# Mutations in a nanobody against bacterial ribosomal protein bL17

The nanobody covered a largely helical surface of bL17, a protein of the bacterial large ribosomal subunit, together with adjoining loops.

Target sequence: MRHKNGYRKLGRTSSHRAALLKNLTIAIVKNGKIETTLEKAKELRSYVEKLITRARKGDFNAHKFVFAALQDKEATNMLVNEVAPKFATKNGGYTRIIKTRTRRGDAAEMAYIELINE

Starting nanobody sequence: QLQLVETGGGLVKPGGSLRLSCVVSGFSVSGYVMAWVRQAPGKELEWVSSIAVFNGSTYYEDSVKGRFTISTDNAKNTLYLQMSSLKPEDTAVYYCARGGGRGGDRENGHWGQGTQVTVSS

Predicted starting complex, target first:
Amino acid sequence: MRHKNGYRKLGRTSSHRAALLKNLTIAIVKNGKIETTLEKAKELRSYVEKLITRARKGDFNAHKFVFAALQDKEATNMLVNEVAPKFATKNGGYTRIIKTRTRRGDAAEMAYIELINE
Amino acid sequence: QLQLVETGGGLVKPGGSLRLSCVVSGFSVSGYVMAWVRQAPGKELEWVSSIAVFNGSTYYEDSVKGRFTISTDNAKNTLYLQMSSLKPEDTAVYYCARGGGRGGDRENGHWGQGTQVTVSS
Repeated sequence: MRHKNGYRKLGRTSSHRAALLKNLTIAIVKNGKIETTLEKAKELRSYVEKLITRARKGDFNAHKFVFAALQDKEATNMLVNEVAPKFATKNGGYTRIIKTRTRRGDAAEMAYIELINE
Repeated sequence: QLQLVETGGGLVKPGGSLRLSCVVSGFSVSGYVMAWVRQAPGKELEWVSSIAVFNGSTYYEDSVKGRFTISTDNAKNTLYLQMSSLKPEDTAVYYCARGGGRGGDRENGHWGQGTQVTVSS
């Protein structure tokens, strides 16, 4: 039923959080980077890197897993067929977070999260 | 257990063509993303092309688009890279890899031993 370490934030907003993570991940995959709050970037890093790790298995079940998470055919194909194989040739992490600015209205710390492309 | 063996490399003049082959044993290519990667002298490994064999989708690095074609023969469990319009910049050792393996991975033998391609006048 419940899993203890599966919850970062509890409550009725979990479906909205999953949709947010999905949409921002699709944006990272398609554009290489996005700007968001530093807190969201840290959460996105964990989510995106889990998907990349699974996609590196390179089998049909990994493709199905990524599609179930993203529900976007183009992003799934890009992640599994282009992004993950590129990381097979590289050592190190998959993403990088770069602090950018403090947002004026609410003083939120902002950051880019991006795929490491070297 | 797992084995990928690349062949078909050689010396070719600029503008020439070569066909690389990778014979795979220990798993079926039809269930995987398969890739070609290369390493030029003194350079880092560079991804060249991938094919998602289970759905036929192919992807190419920008510098080889229109010149290289990745394909498989699933009955022979073999991956191919047809290279045409070869340039000196294509000189490298070419490796066949099971895509989505561990990056820099030495653990599971997801990479072949490589075949040398030399493009020179």

All structures and binding effects described here were computed, not measured. Numbering is sequential along each chain and follows no antibody scheme; residues belong to the nanobody unless labelled as the target's. Each mutant was made from the best design so far, called the template, and compared with it.

## Y32N

Y32 in CDR1 packed against target D59. Where it became asparagine, predicted affinity slipped. The mutant had no reliable pose, but the small amide may have been a poor substitute for the ring's broad packing surface.

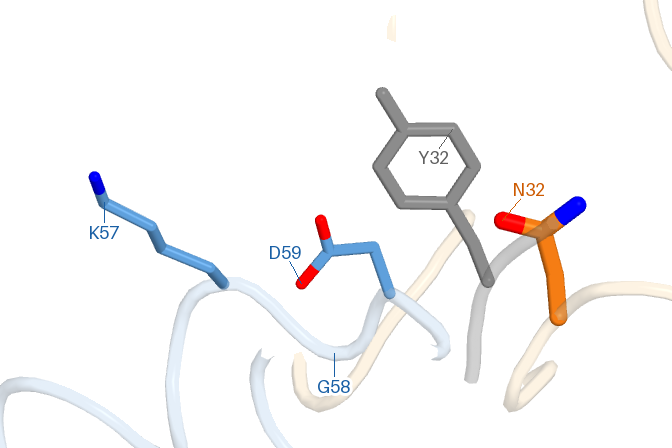
Y32N beside target K57, G58 and D59, with the old side chain gray, the new one orange and target residues blue. The close-ups each come from a single predicted structure, whose polar contacts are dashed; the text goes by what most predictions agree on, which may be fewer bonds.

## G100N

G100 in CDR3 shared a backbone hydrogen bond with target R56. In this model, G100N appeared to leave the nanobody worse at binding. Its placement was uncertain, possibly because a side chain crowded this close backbone approach.

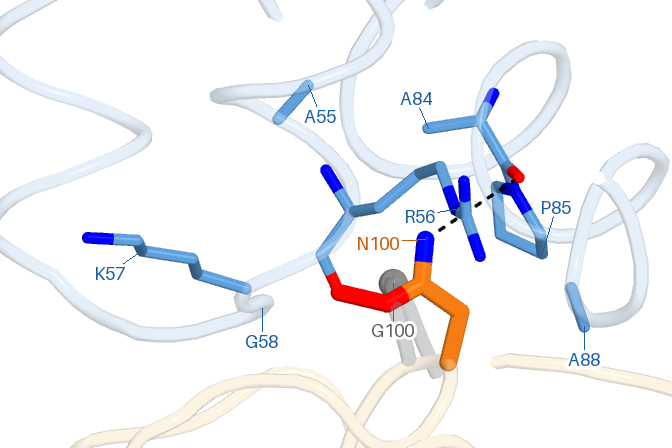
G100N with target R56, K57, A84 and A88.

## G100S

Serine, a smaller residue, replaced the same glycine opposite target R56. Of the template and G100S, the better predicted binder was the template. No dependable pose emerged, suggesting that even a short side chain was hard to accommodate.

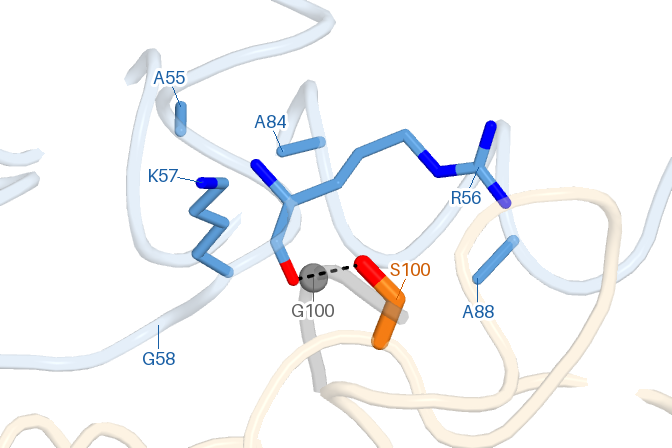
G100S with target R56, G58 and A88.

## G100Q

G100Q put a longer, flexible amide at the position bonded to target R56. The predicted result was that binding deteriorated, again without a settled pose. All three replacements pointed to a need for glycine's small size or unusual backbone freedom.

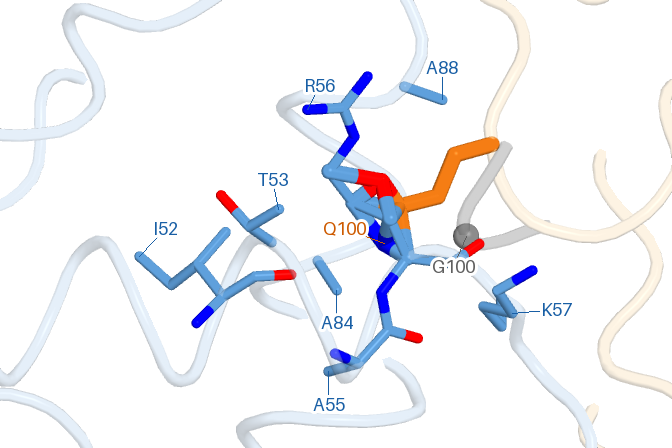
G100Q with target I52, T53, R56 and A88.

## Y32I, F54S and R102G

Y32 lay against target D59, F54 in CDR2 against target D59, F60 and H63, and R102 in CDR3 grazed target R56 and A88. The triple mutant showed a loss in computed affinity and could not be placed reliably. Removing two aromatic rings plausibly cost packing, although the individual effects were not separated.

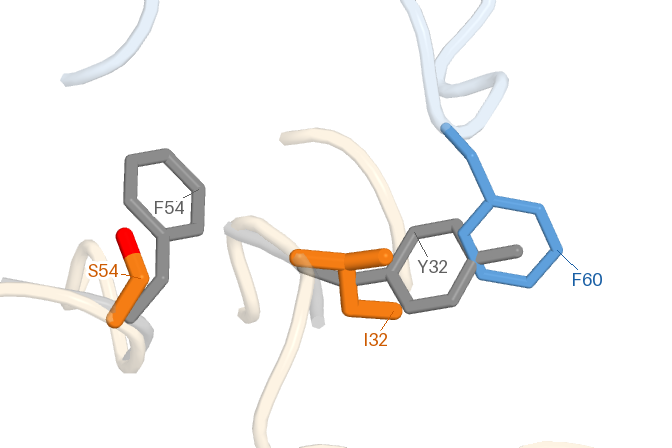
F54S and Y32I near target F60, with the template laid onto the new pose.

## F54Y

F54Y added a hydroxyl to the ring lying against target D59, F60 and H63. With this mutation, predicted affinity climbed, and the mutant became the template. Y54 no longer packed against target D59, but retained target F60 and H63 and hydrogen-bonded to the histidine. Tyrosine probably suited this patch by offering a polar partner while preserving aromatic packing.

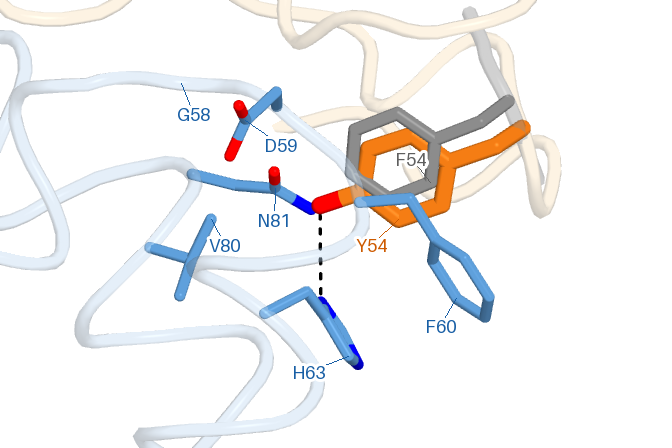
F54Y with target D59, F60 and H63.

## G31D, Y32F and S50T

G31 paired with the backbone of target F60, Y32 contacted target D59, and S50 hydrogen-bonded to the backbone of target N81. Together, the mutations appeared to leave the modelled nanobody far worse at binding, with no trustworthy pose. An acid near target D59 or a branched side chain at position 50 might have contributed, but neither was tested alone.

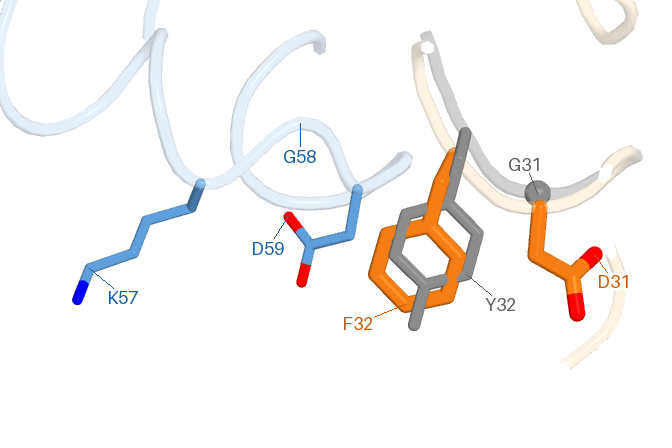
Y32F and G31D with target K57, G58 and D59.

## R102D

R102D reversed the charge of a residue that only brushed target R56 and A88. Between template and mutant, the template was by far the better predicted binder. The mutant's pose was unresolved, and the arginine's light contacts did not explain so large a loss.

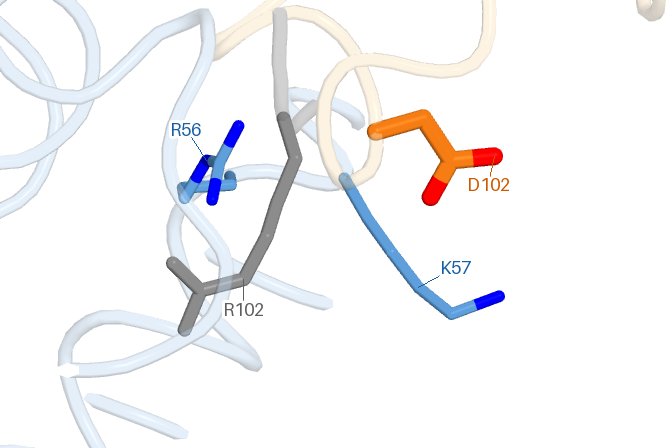
R102D near target R56 and K57, with the template laid onto the new pose.

## G31V, S50K and Y54N

G31 and S50 bonded to the backbones of target F60 and N81, respectively, while Y54 engaged target F60 and H63. The prediction for this combination was that binding deteriorated sharply. No reliable complex was obtained; loss of the ring and crowding by lysine were both plausible causes.

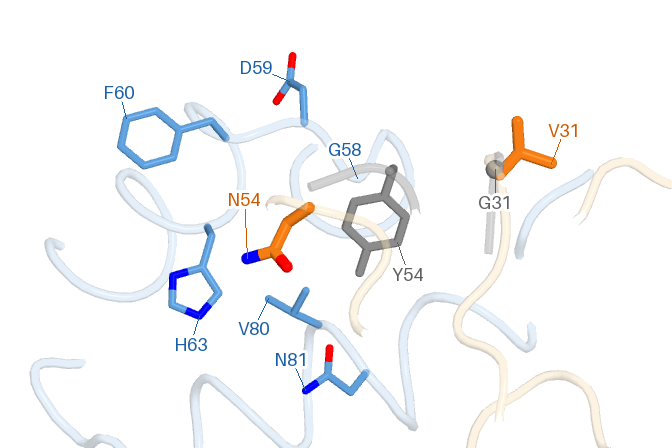
Y54N and G31V near target D59, F60 and H63, with the template laid onto the new pose.

## Y59R

Y59 in CDR2 rested on target N77, M78, N81 and E82. Evaluated against the target, Y59R gave a gain in predicted affinity and was carried forward alongside F54Y. R59 packed against target M78, N81 and E82 and formed a salt bridge with that glutamate. The backbones of A52 and S57 also gained hydrogen bonds to target N81. Arginine's long chain probably preserved much of the packing while bringing a positive charge to the acid.

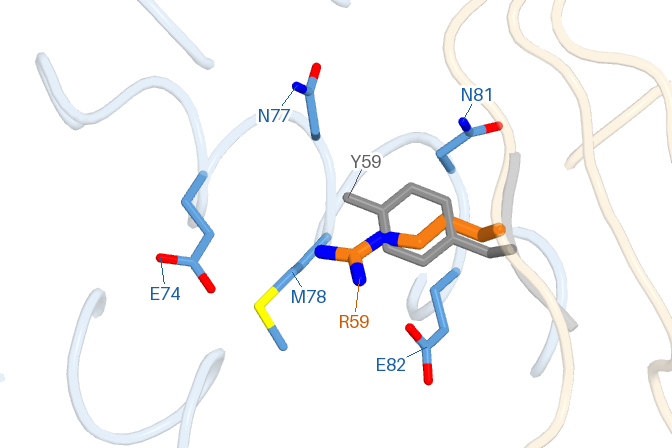
Y59R with target N77, M78, N81 and E82.

## Y54G

Y54G removed the side chain that lay on target F60 and H63 and bonded to the latter. Where this mutation was made, predicted affinity fell steeply. The pose became uncertain, consistent with the ring serving as an anchor for CDR2.

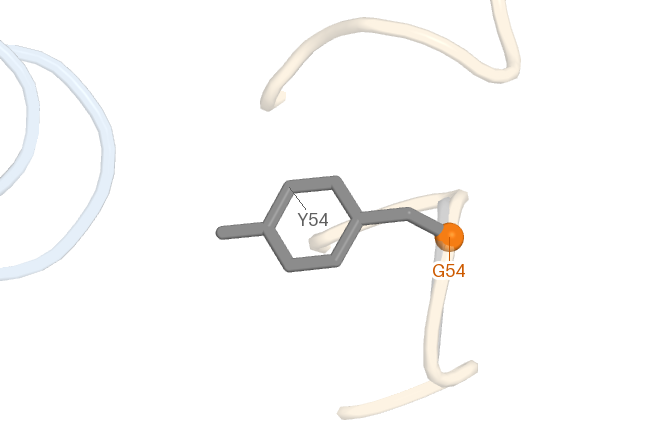
Y54G, with the template laid onto the new pose.

## G31K, G103P and G104S

G31 shared a backbone hydrogen bond with target F60. In CDR3, G103 skimmed target A88 and G104 had no persistent contact. In the model, the three mutations appeared to leave the nanobody better at binding, and all entered the template.

Contacts at the mutated positions were unchanged. However, R102 gained hydrogen bonds to the backbones of target F87 and G92, and D105 formed a salt bridge with target R56. Replacing two flexible glycines may have shaped CDR3 to present these neighbors, although no single mutation could be credited.

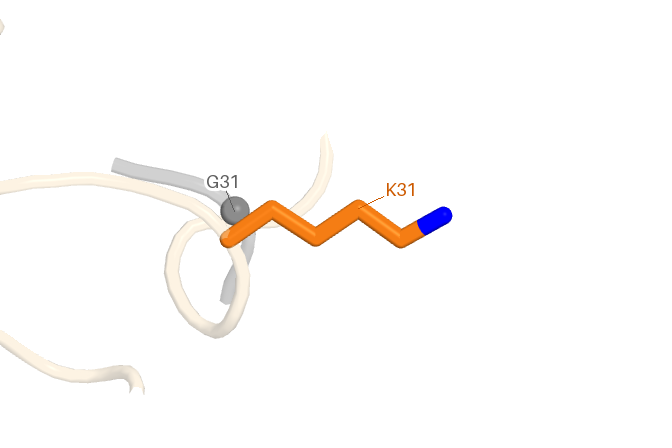
G31K, with no target residue near enough to be drawn.

## V33G, Y54G and G101A

V33 packed against target G58 and bonded to its backbone, Y54 engaged target F60 and H63, and G101 lightly touched target R56 and A88. Of the two designs, the template was predicted to bind far better.

G33 kept the backbone bond but lost the packing, G54 had no lasting contact, and A101 remained peripheral. K31 lost its bond to target F60, and R102 its bonds to target F87 and K90. Given its effect alone, Y54G could have accounted for much of the decline.

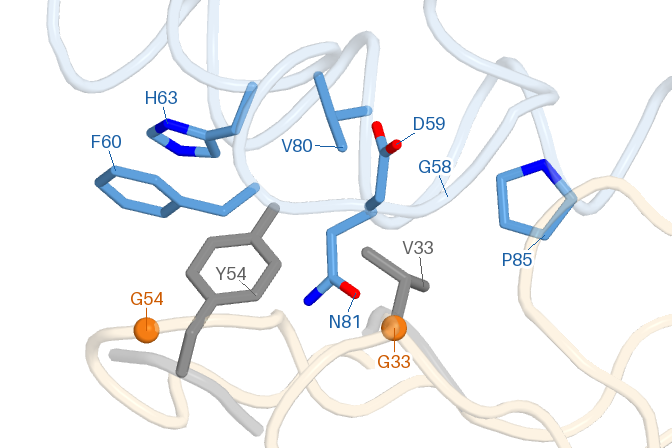
V33G and Y54G with target G58, F60 and H63.

## A52T

A52 in CDR2 bonded through its backbone to target N81. The computed outcome for A52T was that binding deteriorated greatly, leaving no credible pose. The branched threonine may have been too bulky for this part of the loop.

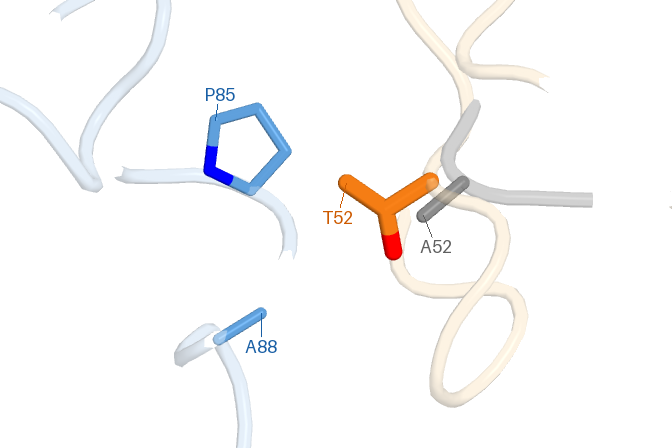
A52T near target P85 and A88, with the template laid onto the new pose.

## S50W, D105Y and N108Y

S50 packed against target N81 and bonded to its backbone, D105 paired with target R56, and N108 grazed target K57. Introducing three aromatic residues produced a large loss in predicted affinity and an uncertain pose. Crowding at position 50 and removal of the salt-bridging acid were likely, though unseparated, contributors.

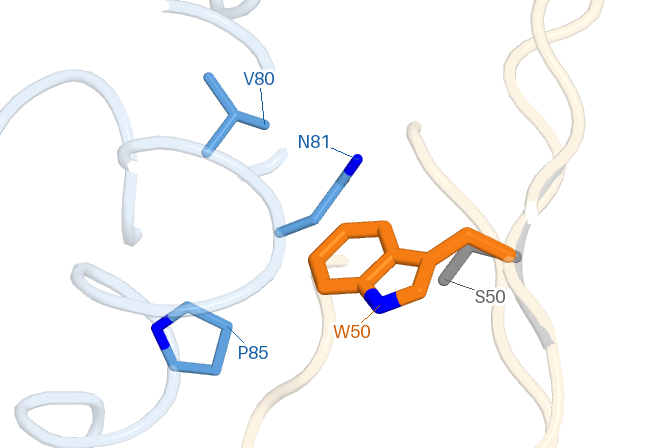
S50W near target V80, N81 and P85, with the template laid onto the new pose.

## I51Y

I51 hydrogen-bonded through its backbone to target N81. Where tyrosine replaced it, predicted affinity was preserved, and the template kept I51. Y51 made the same bond, suggesting that this contact depended little on the side chain.

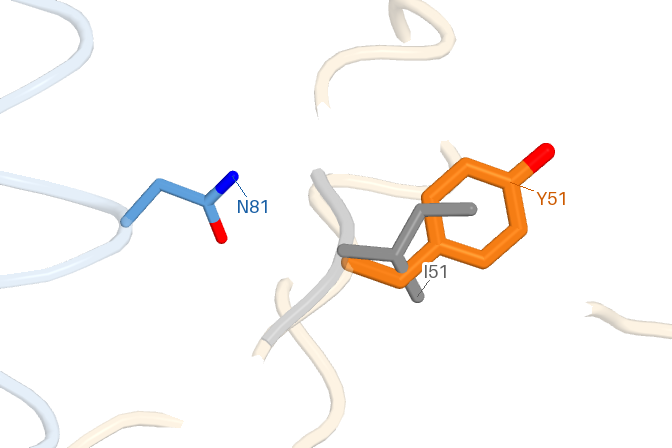
I51Y with target N81.

## R102I

In this template, R102 packed against target A88 and, despite their like charges, target R56. It also bonded to the backbones of target F87, K90 and G92. In the model, R102I appeared to leave the nanobody much worse at binding.

I102 only brushed target R56, and the D105 salt bridge disappeared. Neither isoleucine nor the earlier aspartate has arginine's reach or side-chain hydrogen-bond donors, which probably mattered more than relieving charge repulsion.

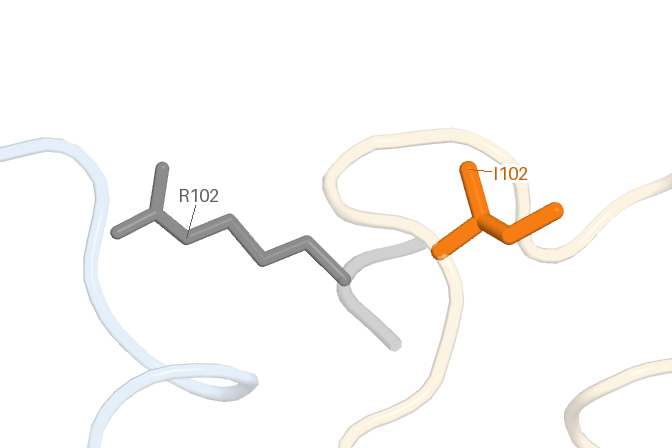
R102I, with the template laid onto the new pose.

## Y32K, S50Y and S57Q

Y32 packed against target D59, while S50 and S57 both hydrogen-bonded with target N81. Of the template and this mutant, the better predicted binder was the template, by a wide margin. No firm pose emerged. Losing the ring at position 32 or adding one at position 50 might have disturbed the fit.

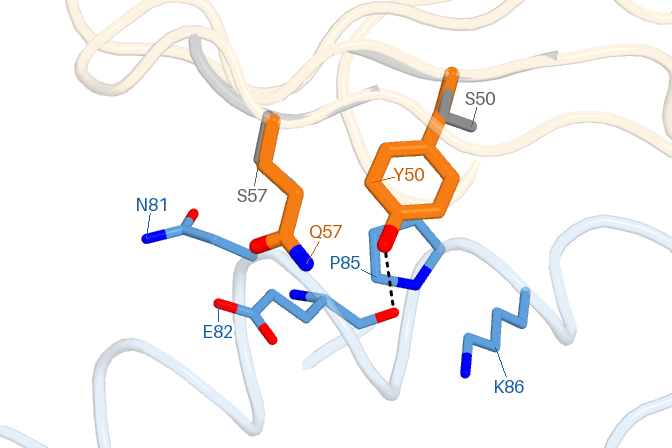
S50Y and S57Q near target N81, E82, P85 and K86, with the template laid onto the new pose.

## G31K, F54Y, Y59R, G103P and G104S combined

The best design carried these five mutations. It was predicted to bind far better than the starting nanobody, and its interface was modelled with confidence.

Final nanobody sequence: QLQLVETGGGLVKPGGSLRLSCVVSGFSVSKYVMAWVRQAPGKELEWVSSIAVYNGSTRYEDSVKGRFTISTDNAKNTLYLQMSSLKPEDTAVYYCARGGGRPSDRENGHWGQGTQVTVSS

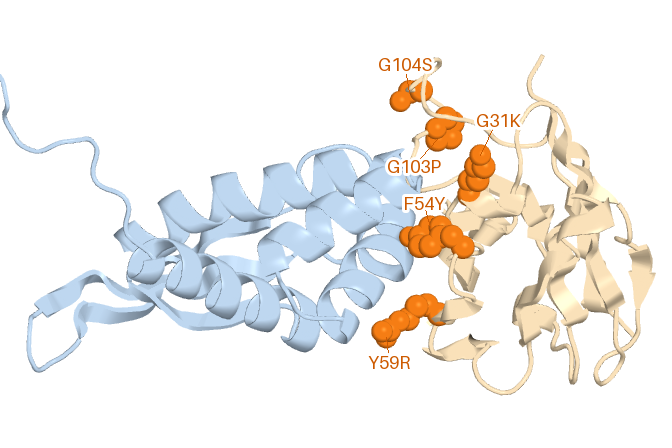
The final complex, with the target pale blue, the nanobody pale orange and side chains that differ from the start as orange spheres.

## What the predictions favored

The predictions favored tyrosine at position 54 against target F60 and H63, and arginine at 59 beside target E82. In CDR3, they favored arginine at 102 reaching the backbone of target F87, K90 and G92, accompanied by D105 opposite target R56. K31, P103 and S104 were supported only as a group. Framework residues V37, L45, W47 and W111 supplied packing along the target helix from E82 to T89.

Backbone hydrogen bonds carried much of the remaining interface, joining CDR1 to target G58 and F60, CDR2 to target N81, and G100 to target R56. Here the models preferred glycine at 100, alanine at 52 and tyrosine at 32, while tolerating tyrosine at 51. Serine appeared preferable at 50, although it was replaced only in combinations. The predictions argued against enlarging positions 52 and 100, removing the rings at 32 and 54, or giving up the arginine at 102.